Tuning a nanobody against a DUF1330 protein

The target is a DUF1330 domain-containing protein from Cellvibrionaceae.

Target sequence: MRSYIHVDVNIKDMERFKEYAARIPEIIEKHGGRYIVKGAEPKVIRSSDRIPQYVVVIEFPSVENADNFIKERESFGLTELFNQSTEGRILSVEGCI

Starting nanobody, numbered sequentially along the chain: QVQLVESGGGLVQAGGSLRLSCAASGFTVRNGIMYWYRQAPGKEREWVAAISGKYGYTRYADSVKGRFTISRDNAKNTVYLQMNSLKPEDTAVYYCNVLLPLRGGGLDSYWGQGTQVTVSA

Folding the sequences together gives this model.
């Protein structure tokens, strides 16, 4: 089963987010990930809380690949860099194909 | 070449109003996420407001909610910040910023040179 990292954020600190965005693609590629949505502005059909502005979806070959990506992302302090620069959510979700 | 030029800054009394403009060239404002940031002396640059490209959704920092309004004029390729009920704490250089999605590549972000807003007590 493929796995997906879903990112739904509003950017609060552009310079810190830019640093994150420059460093993360190498780690994504290392773990077999590929962008399938890269920073697209969502059309909001319904939201009960926050209006998102920036959406990323990354496809990984398996849950294990996605989990290893998350571990390495954290080990380089990129989790903290992302959290400091954004408001929103990041989710890991197993696909159905 | 992407350029952002802010204007409309100045000196204003507390409680007053000011409208900033950010004229964009080298891209269409509808295609990027447009931001206002500000930087007071001795402080880090902080986010103030954002307007999304296609759909025009707006967001504001808590410190300015209800007082500031971000808007745009797509025909003039310009973004505005209407600042009402100004406080001395709003004194800063105000910067326009754009985030442009790249086809197949990384993030592309550009800053204007800034415009000074000074709010006297």
């Amino acid at each position: 089963m493929r796995s997906y990292i879903h990112v739904d954020v509003n950017i609060k600190d552009m310079e810190r987010f830019k640093e994150y965005a420059a460093r993360i693609p190498e780690i994504i590629e290392k773990h077999g990930g590929r962008y399938i949505v890269k920073g697209a502005e969502p059309k909001v059909i319904r939201s009960s809380d926050r209006i998102p502005q920036y959406v990323v979806v990354i496809e990984f070959p398996s849950v294990e690949n996605a989990d290893n990506f998350i571990k390495e992302r954290e080990s380089f302090g990129l989790t903290e860099l992302f959290n400091q620069s954004t408001e929103g959510r990041i989710l890991s979700v197993e696909g159905c194909i | 070449q992407v350029q952002l030029v802010e204007s409309g800054g100045g000196l204003v009394q507390a409680g007053g109003s000011l409208r900033l403009s950010c004229a964009a060239s080298g891209f269409t404002v509808r295609n990027g996420i447009m931001y206002w940031y500000r930087q007071a002396p001795g402080k880090e640059r902080e986010w103030v407001a954002a307007i999304s490209g296609k759909y025009g959704y707006t967001r504001y920092a808590d410190s300015v909610k209800g007082r500031f309004t971000i808007s745009r004029d797509n025909a003039k390729n310009t973004v505005y910040l209407q600042m009402n009920s100004l406080k001395p704490e709003d004194t800063a250089v105000y910067y326009c910023n754009v985030l442009l999605p790249l086809r197949g590549g990384g993030l592309d972000s550009y800053w204007g040179q800034g415009t000074q807003v000074t709010v006297s007590a």

All structures and binding outcomes here are computed predictions rather than measurements.

Problem: What does Y57F+R59G do in the binder's CDR2?

Solution: It is expected to reduce affinity sharply, and no reliable pose emerges. Y57 hydrogen-bonded to the backbone of target V44, while R59 bonded to target N10 and formed a salt bridge with E87. Neither replacement can make those side-chain bonds.

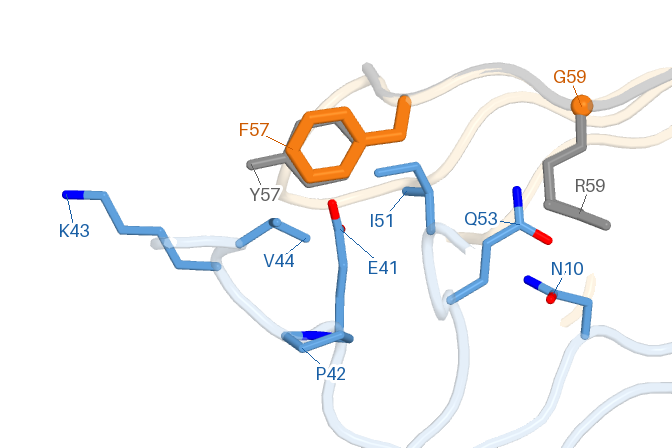
Y57F+R59G laid onto the starting pose near target N10, V44 and I51, with old side chains gray, new ones orange and target residues blue. Dashes in these pictures mark polar contacts in a single prediction; the text follows the consensus of the predictions, so the two can differ.

Problem: How does Y55N, also in CDR2, fare?

Solution: Predicted affinity is essentially unchanged, and the mutation is not kept. Y55 lay against target E41, P42 and K43, whereas the smaller asparagine only grazes this loop. New contacts elsewhere, including binder Y35 bonding to target Q53, may offset the losses.

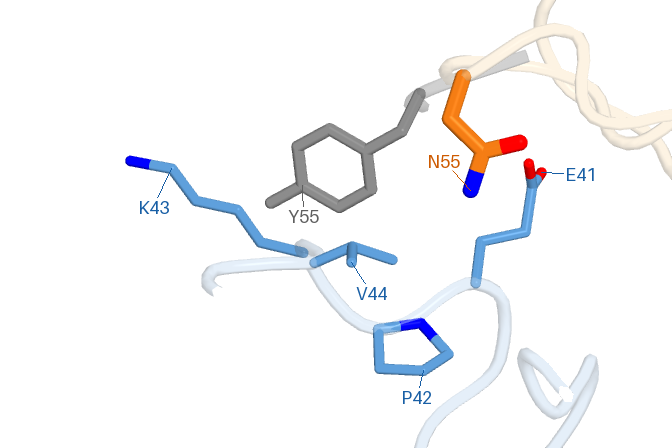
Y55N beside target E41, P42, K43 and V44.

Problem: What about Y55R?

Solution: This variant is expected to be a much weaker binder. Tyrosine's packing on target E41 to K43 gives way to an uncertain pose. Nearby E41 might seem to invite a positive charge, but K43 could repel one.

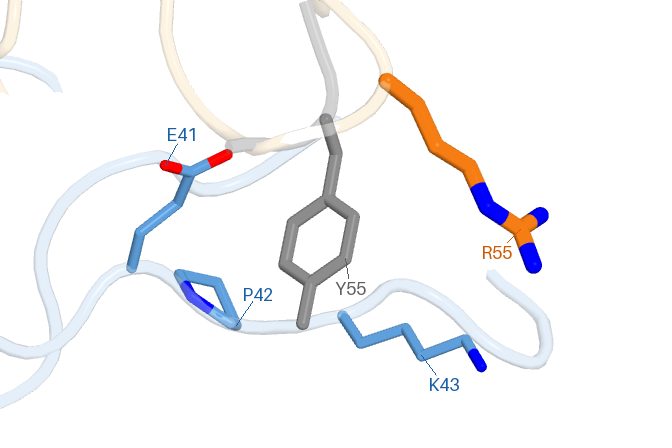
Y55R laid onto the starting pose by target E41, P42 and K43.

Problem: What follows from Y35N+L99F, in CDR1 and CDR3?

Solution: A large predicted loss. F99 keeps leucine's contacts with target M14 and Y54 and adds I11 and F17, but N35 loses tyrosine's hold on M14. Binder Y37 also loses its bond to the M14 backbone, suggesting that this region has loosened.

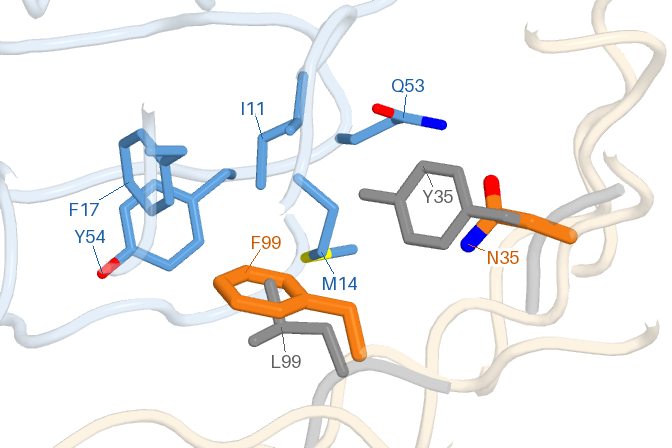
Y35N+L99F among target I11, M14, F17, Q53 and Y54.

Problem: How does the CDR2 pair S52N+Y55N compare?

Solution: The calculation strongly disfavors it and finds no dependable pose. Y55N alone was neutral, which points to S52N or the combination. Serine hydrogen-bonded to target E41, and the longer asparagine may not fit there.

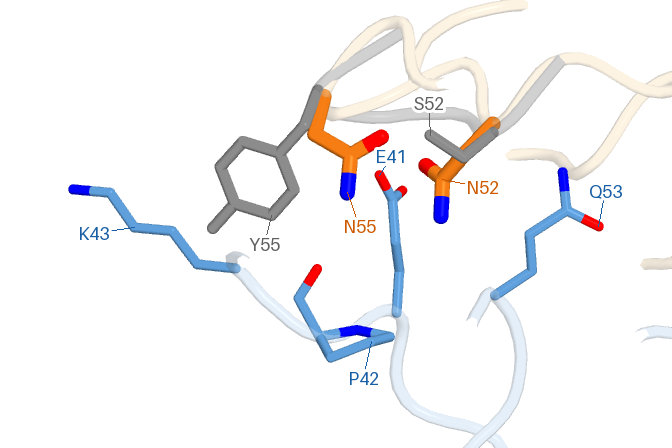
S52N+Y55N laid onto the starting pose near target E41, P42 and K43.

Problem: What happens with N97R, at the base of CDR3?

Solution: The modelled interaction gets far weaker. N97 rested against target M14, and with arginine the placement becomes uncertain. A long, charged side chain probably suits this nonpolar neighbor poorly.

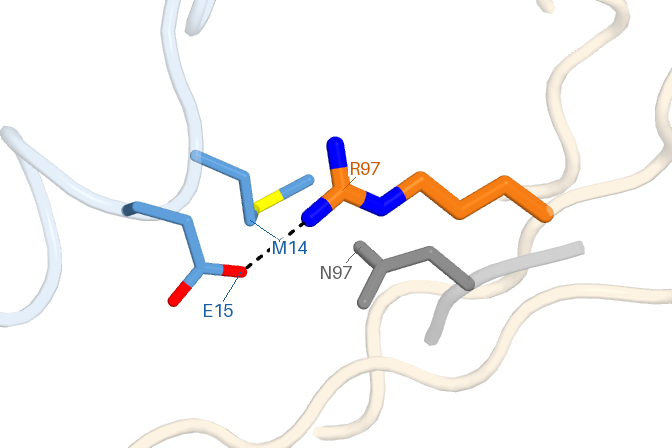
N97R near target M14 and E15.

Problem: And Y35R+Y55N, spanning CDR1 and CDR2?

Solution: The pair is expected to reduce affinity greatly. R35 bonds to the backbone of target I11 but gives up tyrosine's packing on M14, while N55 again only skims its loop. Since Y55N alone was tolerated, suspicion falls on Y35R.

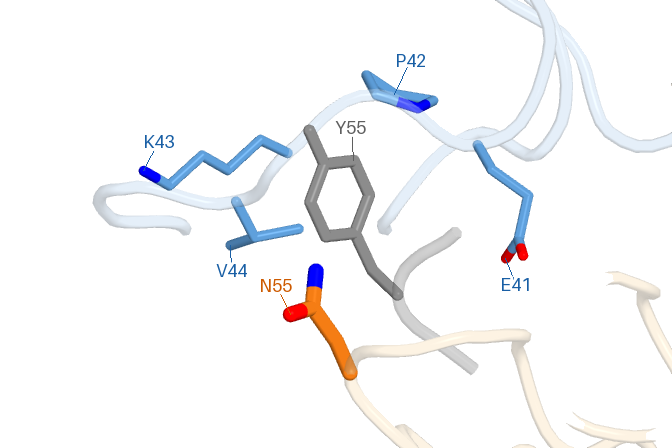
Y55N next to target E41, P42, K43 and V44.

Problem: What does L107F do in CDR3?

Solution: It is expected to enhance affinity, and this variant becomes the working design. Leucine touched target F17, A21 and Y54. Phenylalanine keeps them all and adds K18, probably filling this largely nonpolar patch better. Binder G106 also gains a backbone hydrogen bond with target K38.

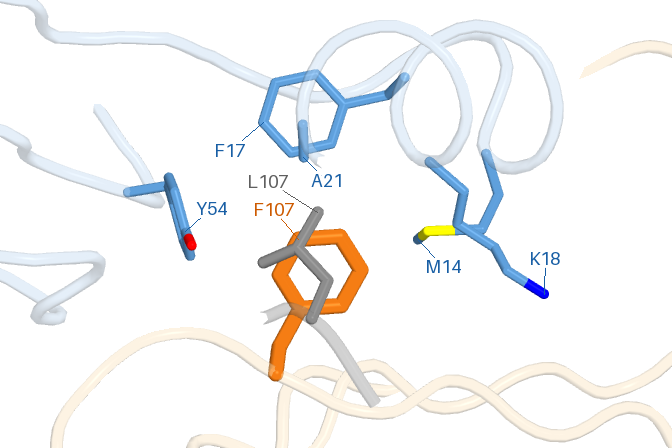
L107F against target F17, K18, A21 and Y54.

Problem: How does the working design respond to G105D+S109E in CDR3?

Solution: With a large predicted loss and no trustworthy pose. G105 only brushed target K38, and S109 sat against target M14 and K18. Nearby lysines might seem to welcome acids, but lost glycine flexibility or crowding at 109 could outweigh that.

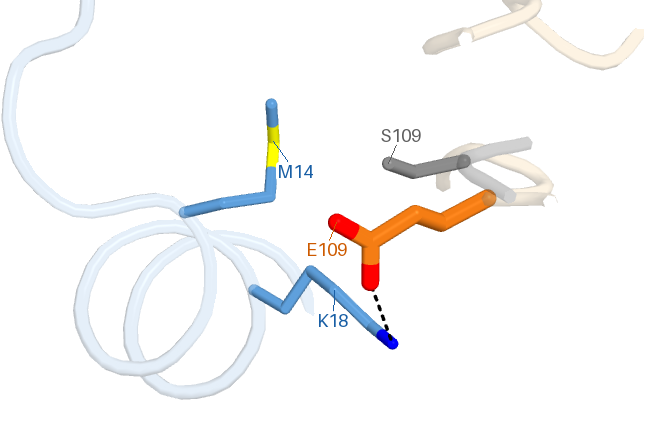
S109E near target M14 and K18.

Problem: What about another CDR3 pair, L99Y+S109D?

Solution: This variant is expected to be a weaker binder. Y99 adds contact with target I11, and D109 forms a salt bridge with target K18 but sits near the like-charged E15. The binder also loses G106's bond to K38 and F107's contact with Y54, which may outweigh the additions.

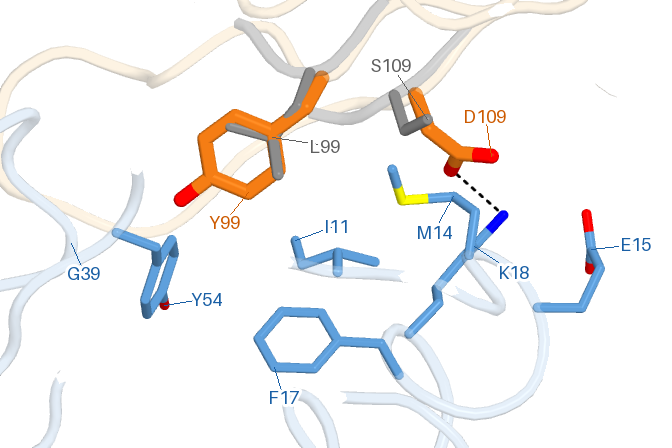
L99Y+S109D among target I11, M14, E15, K18 and Y54.

Problem: How does I33L+Y55M, in CDR1 and CDR2, fare?

Solution: It is heavily disfavored by the calculation. I33 leaned on target Q53 and Y55 on the E41 loop. Both replacements are hydrophobic, yet no convincing pose remains, so contacts cannot show which is responsible.

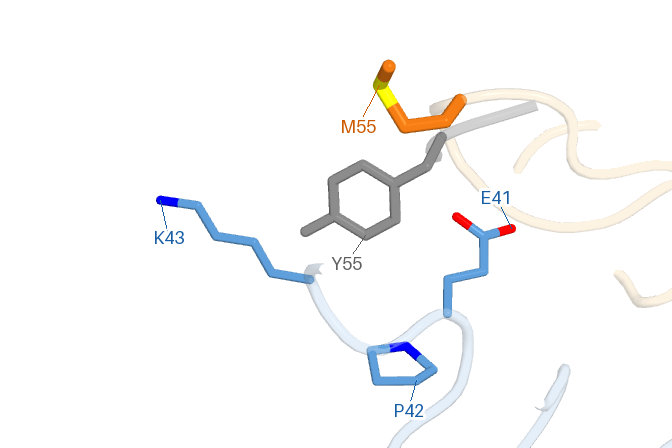
Y55M near target E41, P42 and K43.

Problem: What is the effect of G106Q+F107A in CDR3?

Solution: The modelled interaction gets weaker. Q106 loses glycine's backbone bond to target K38 and merely grazes A22. A107 loses the ring's packing on target F17, K18, A21 and Y54, presumably being too short to reach. Either could contribute.

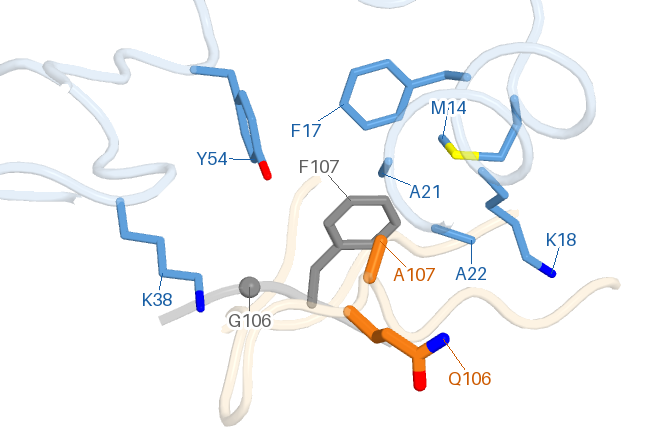
G106Q+F107A near target F17, K18, A21, K38 and Y54.

Problem: What comes of R59P+S109Y, in CDR2 and CDR3?

Solution: Affinity is expected to fall steeply. Y109 keeps serine's contacts and adds a hydrogen bond to target E15, but P59 drops the salt bridge with target E87 and hardly reaches N10. Proline may also distort the binder's strand.

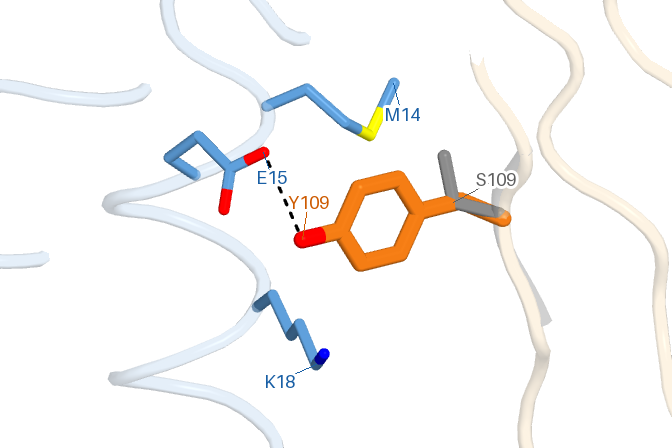
S109Y beside target M14, E15 and K18.

Problem: And G105S+S109W, both in CDR3?

Solution: This is expected to be a far weaker binder. S105, like glycine, only brushes target K38, while W109 keeps K18 but loses M14. Binder Y37 and G106 lose their bonds to the target backbone, perhaps because the bulky ring shifts the fit.

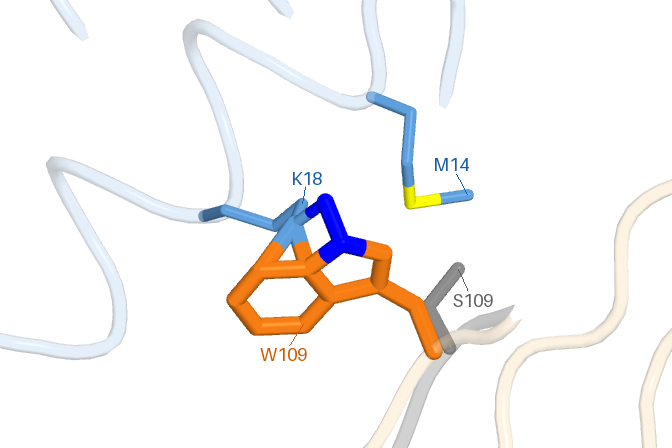
S109W by target M14 and K18.

Problem: What does Y57F+R59E do in CDR2?

Solution: It brings a predicted gain and becomes the working design. F57 loses tyrosine's contacts with target V44 but stays on I51. E59 hydrogen-bonds to target N10 and trades arginine's salt bridge with E87 for one with K12, despite E87's like charge nearby. Y57F also appeared in the disfavored variant with G59, so the side chain at 59 probably matters, although that earlier variant lacked L107F.

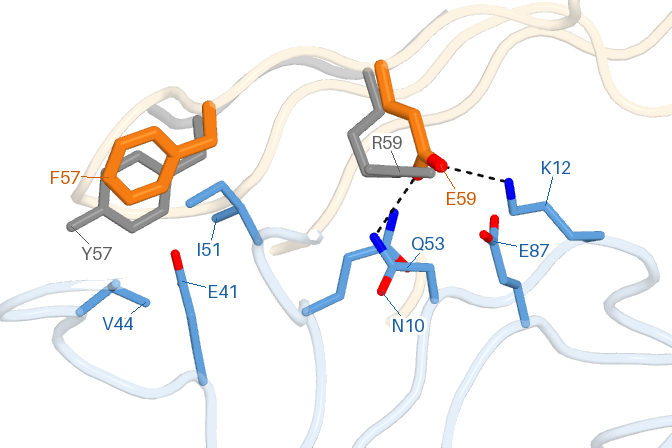
Y57F+R59E near target N10, K12, V44, I51 and E87.

Problem: How does V29I+P101I, in CDR1 and CDR3, compare?

Solution: It is favored by the calculation, and both mutations join the working design. Proline scarcely reached target G39, whereas I101 settles against A40 and Y54. Binder F57 also regains target V44, and L99 reaches I11. Position 29 has no stable target contact before or after, so added packing at 101 is the likelier cause, though it was not tried alone.

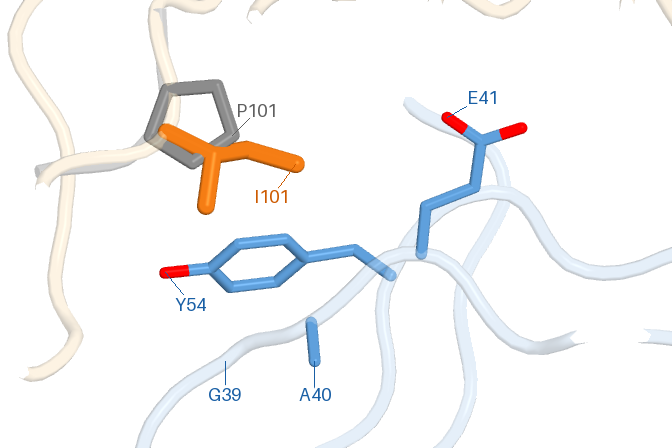
P101I beside target G39, A40 and Y54.

Problem: What happens with Y35V in CDR1?

Solution: The modelled interaction gets much weaker. In the working design, Y35 touches target I11, M14 and Q53 and hydrogen-bonds to Q53. Valine keeps none of this. Together with the asparagine and arginine variants, that suggests a need for the ring's reach and shape.

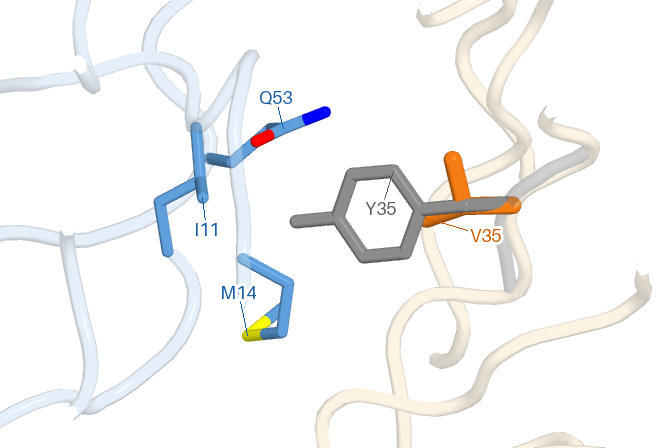
Y35V near target I11, M14 and Q53.

The best design overall carries V29I+Y57F+R59E+P101I+L107F. It is expected to be a much stronger binder than the start, and its interface is modelled with confidence.

Final sequence: QVQLVESGGGLVQAGGSLRLSCAASGFTIRNGIMYWYRQAPGKEREWVAAISGKYGFTEYADSVKGRFTISRDNAKNTVYLQMNSLKPEDTAVYYCNVLLILRGGGFDSYWGQGTQVTVSA

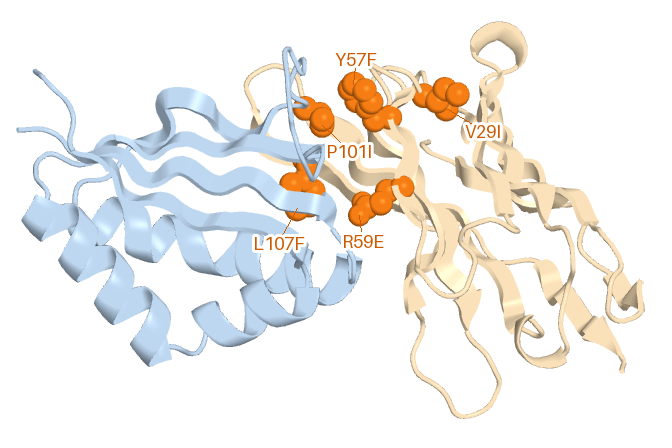
The final complex, with the target pale blue, the binder pale orange and mutated side chains as orange spheres.

The predictions favor a close, largely nonpolar fit around target M14, supplied by binder Y35, L99 and W111, with compact N97 and S109 beside them and Y37 bonding to the M14 backbone. They also favor hydrophobic bulk around target Y54: phenylalanine at binder 107, which also covers F17, K18 and A21, and probably isoleucine at 101.

For polar contacts, the favored design holds target E41 with a small serine at binder 52 and the backbone of 53 to 55, and meets target K38 with the G106 backbone. Glutamate at binder 59 serves target N10 and K12, alongside an aromatic ring at 57 against V44 and I51.

The calculations argue against shrinking binder Y35 or putting arginine at 55 or 97. Less certainly, since these mutations came in pairs, they discourage acidic or bulky residues at 109, glycine or proline at 59, enlarging S52, and replacing the glycines at 105 and 106.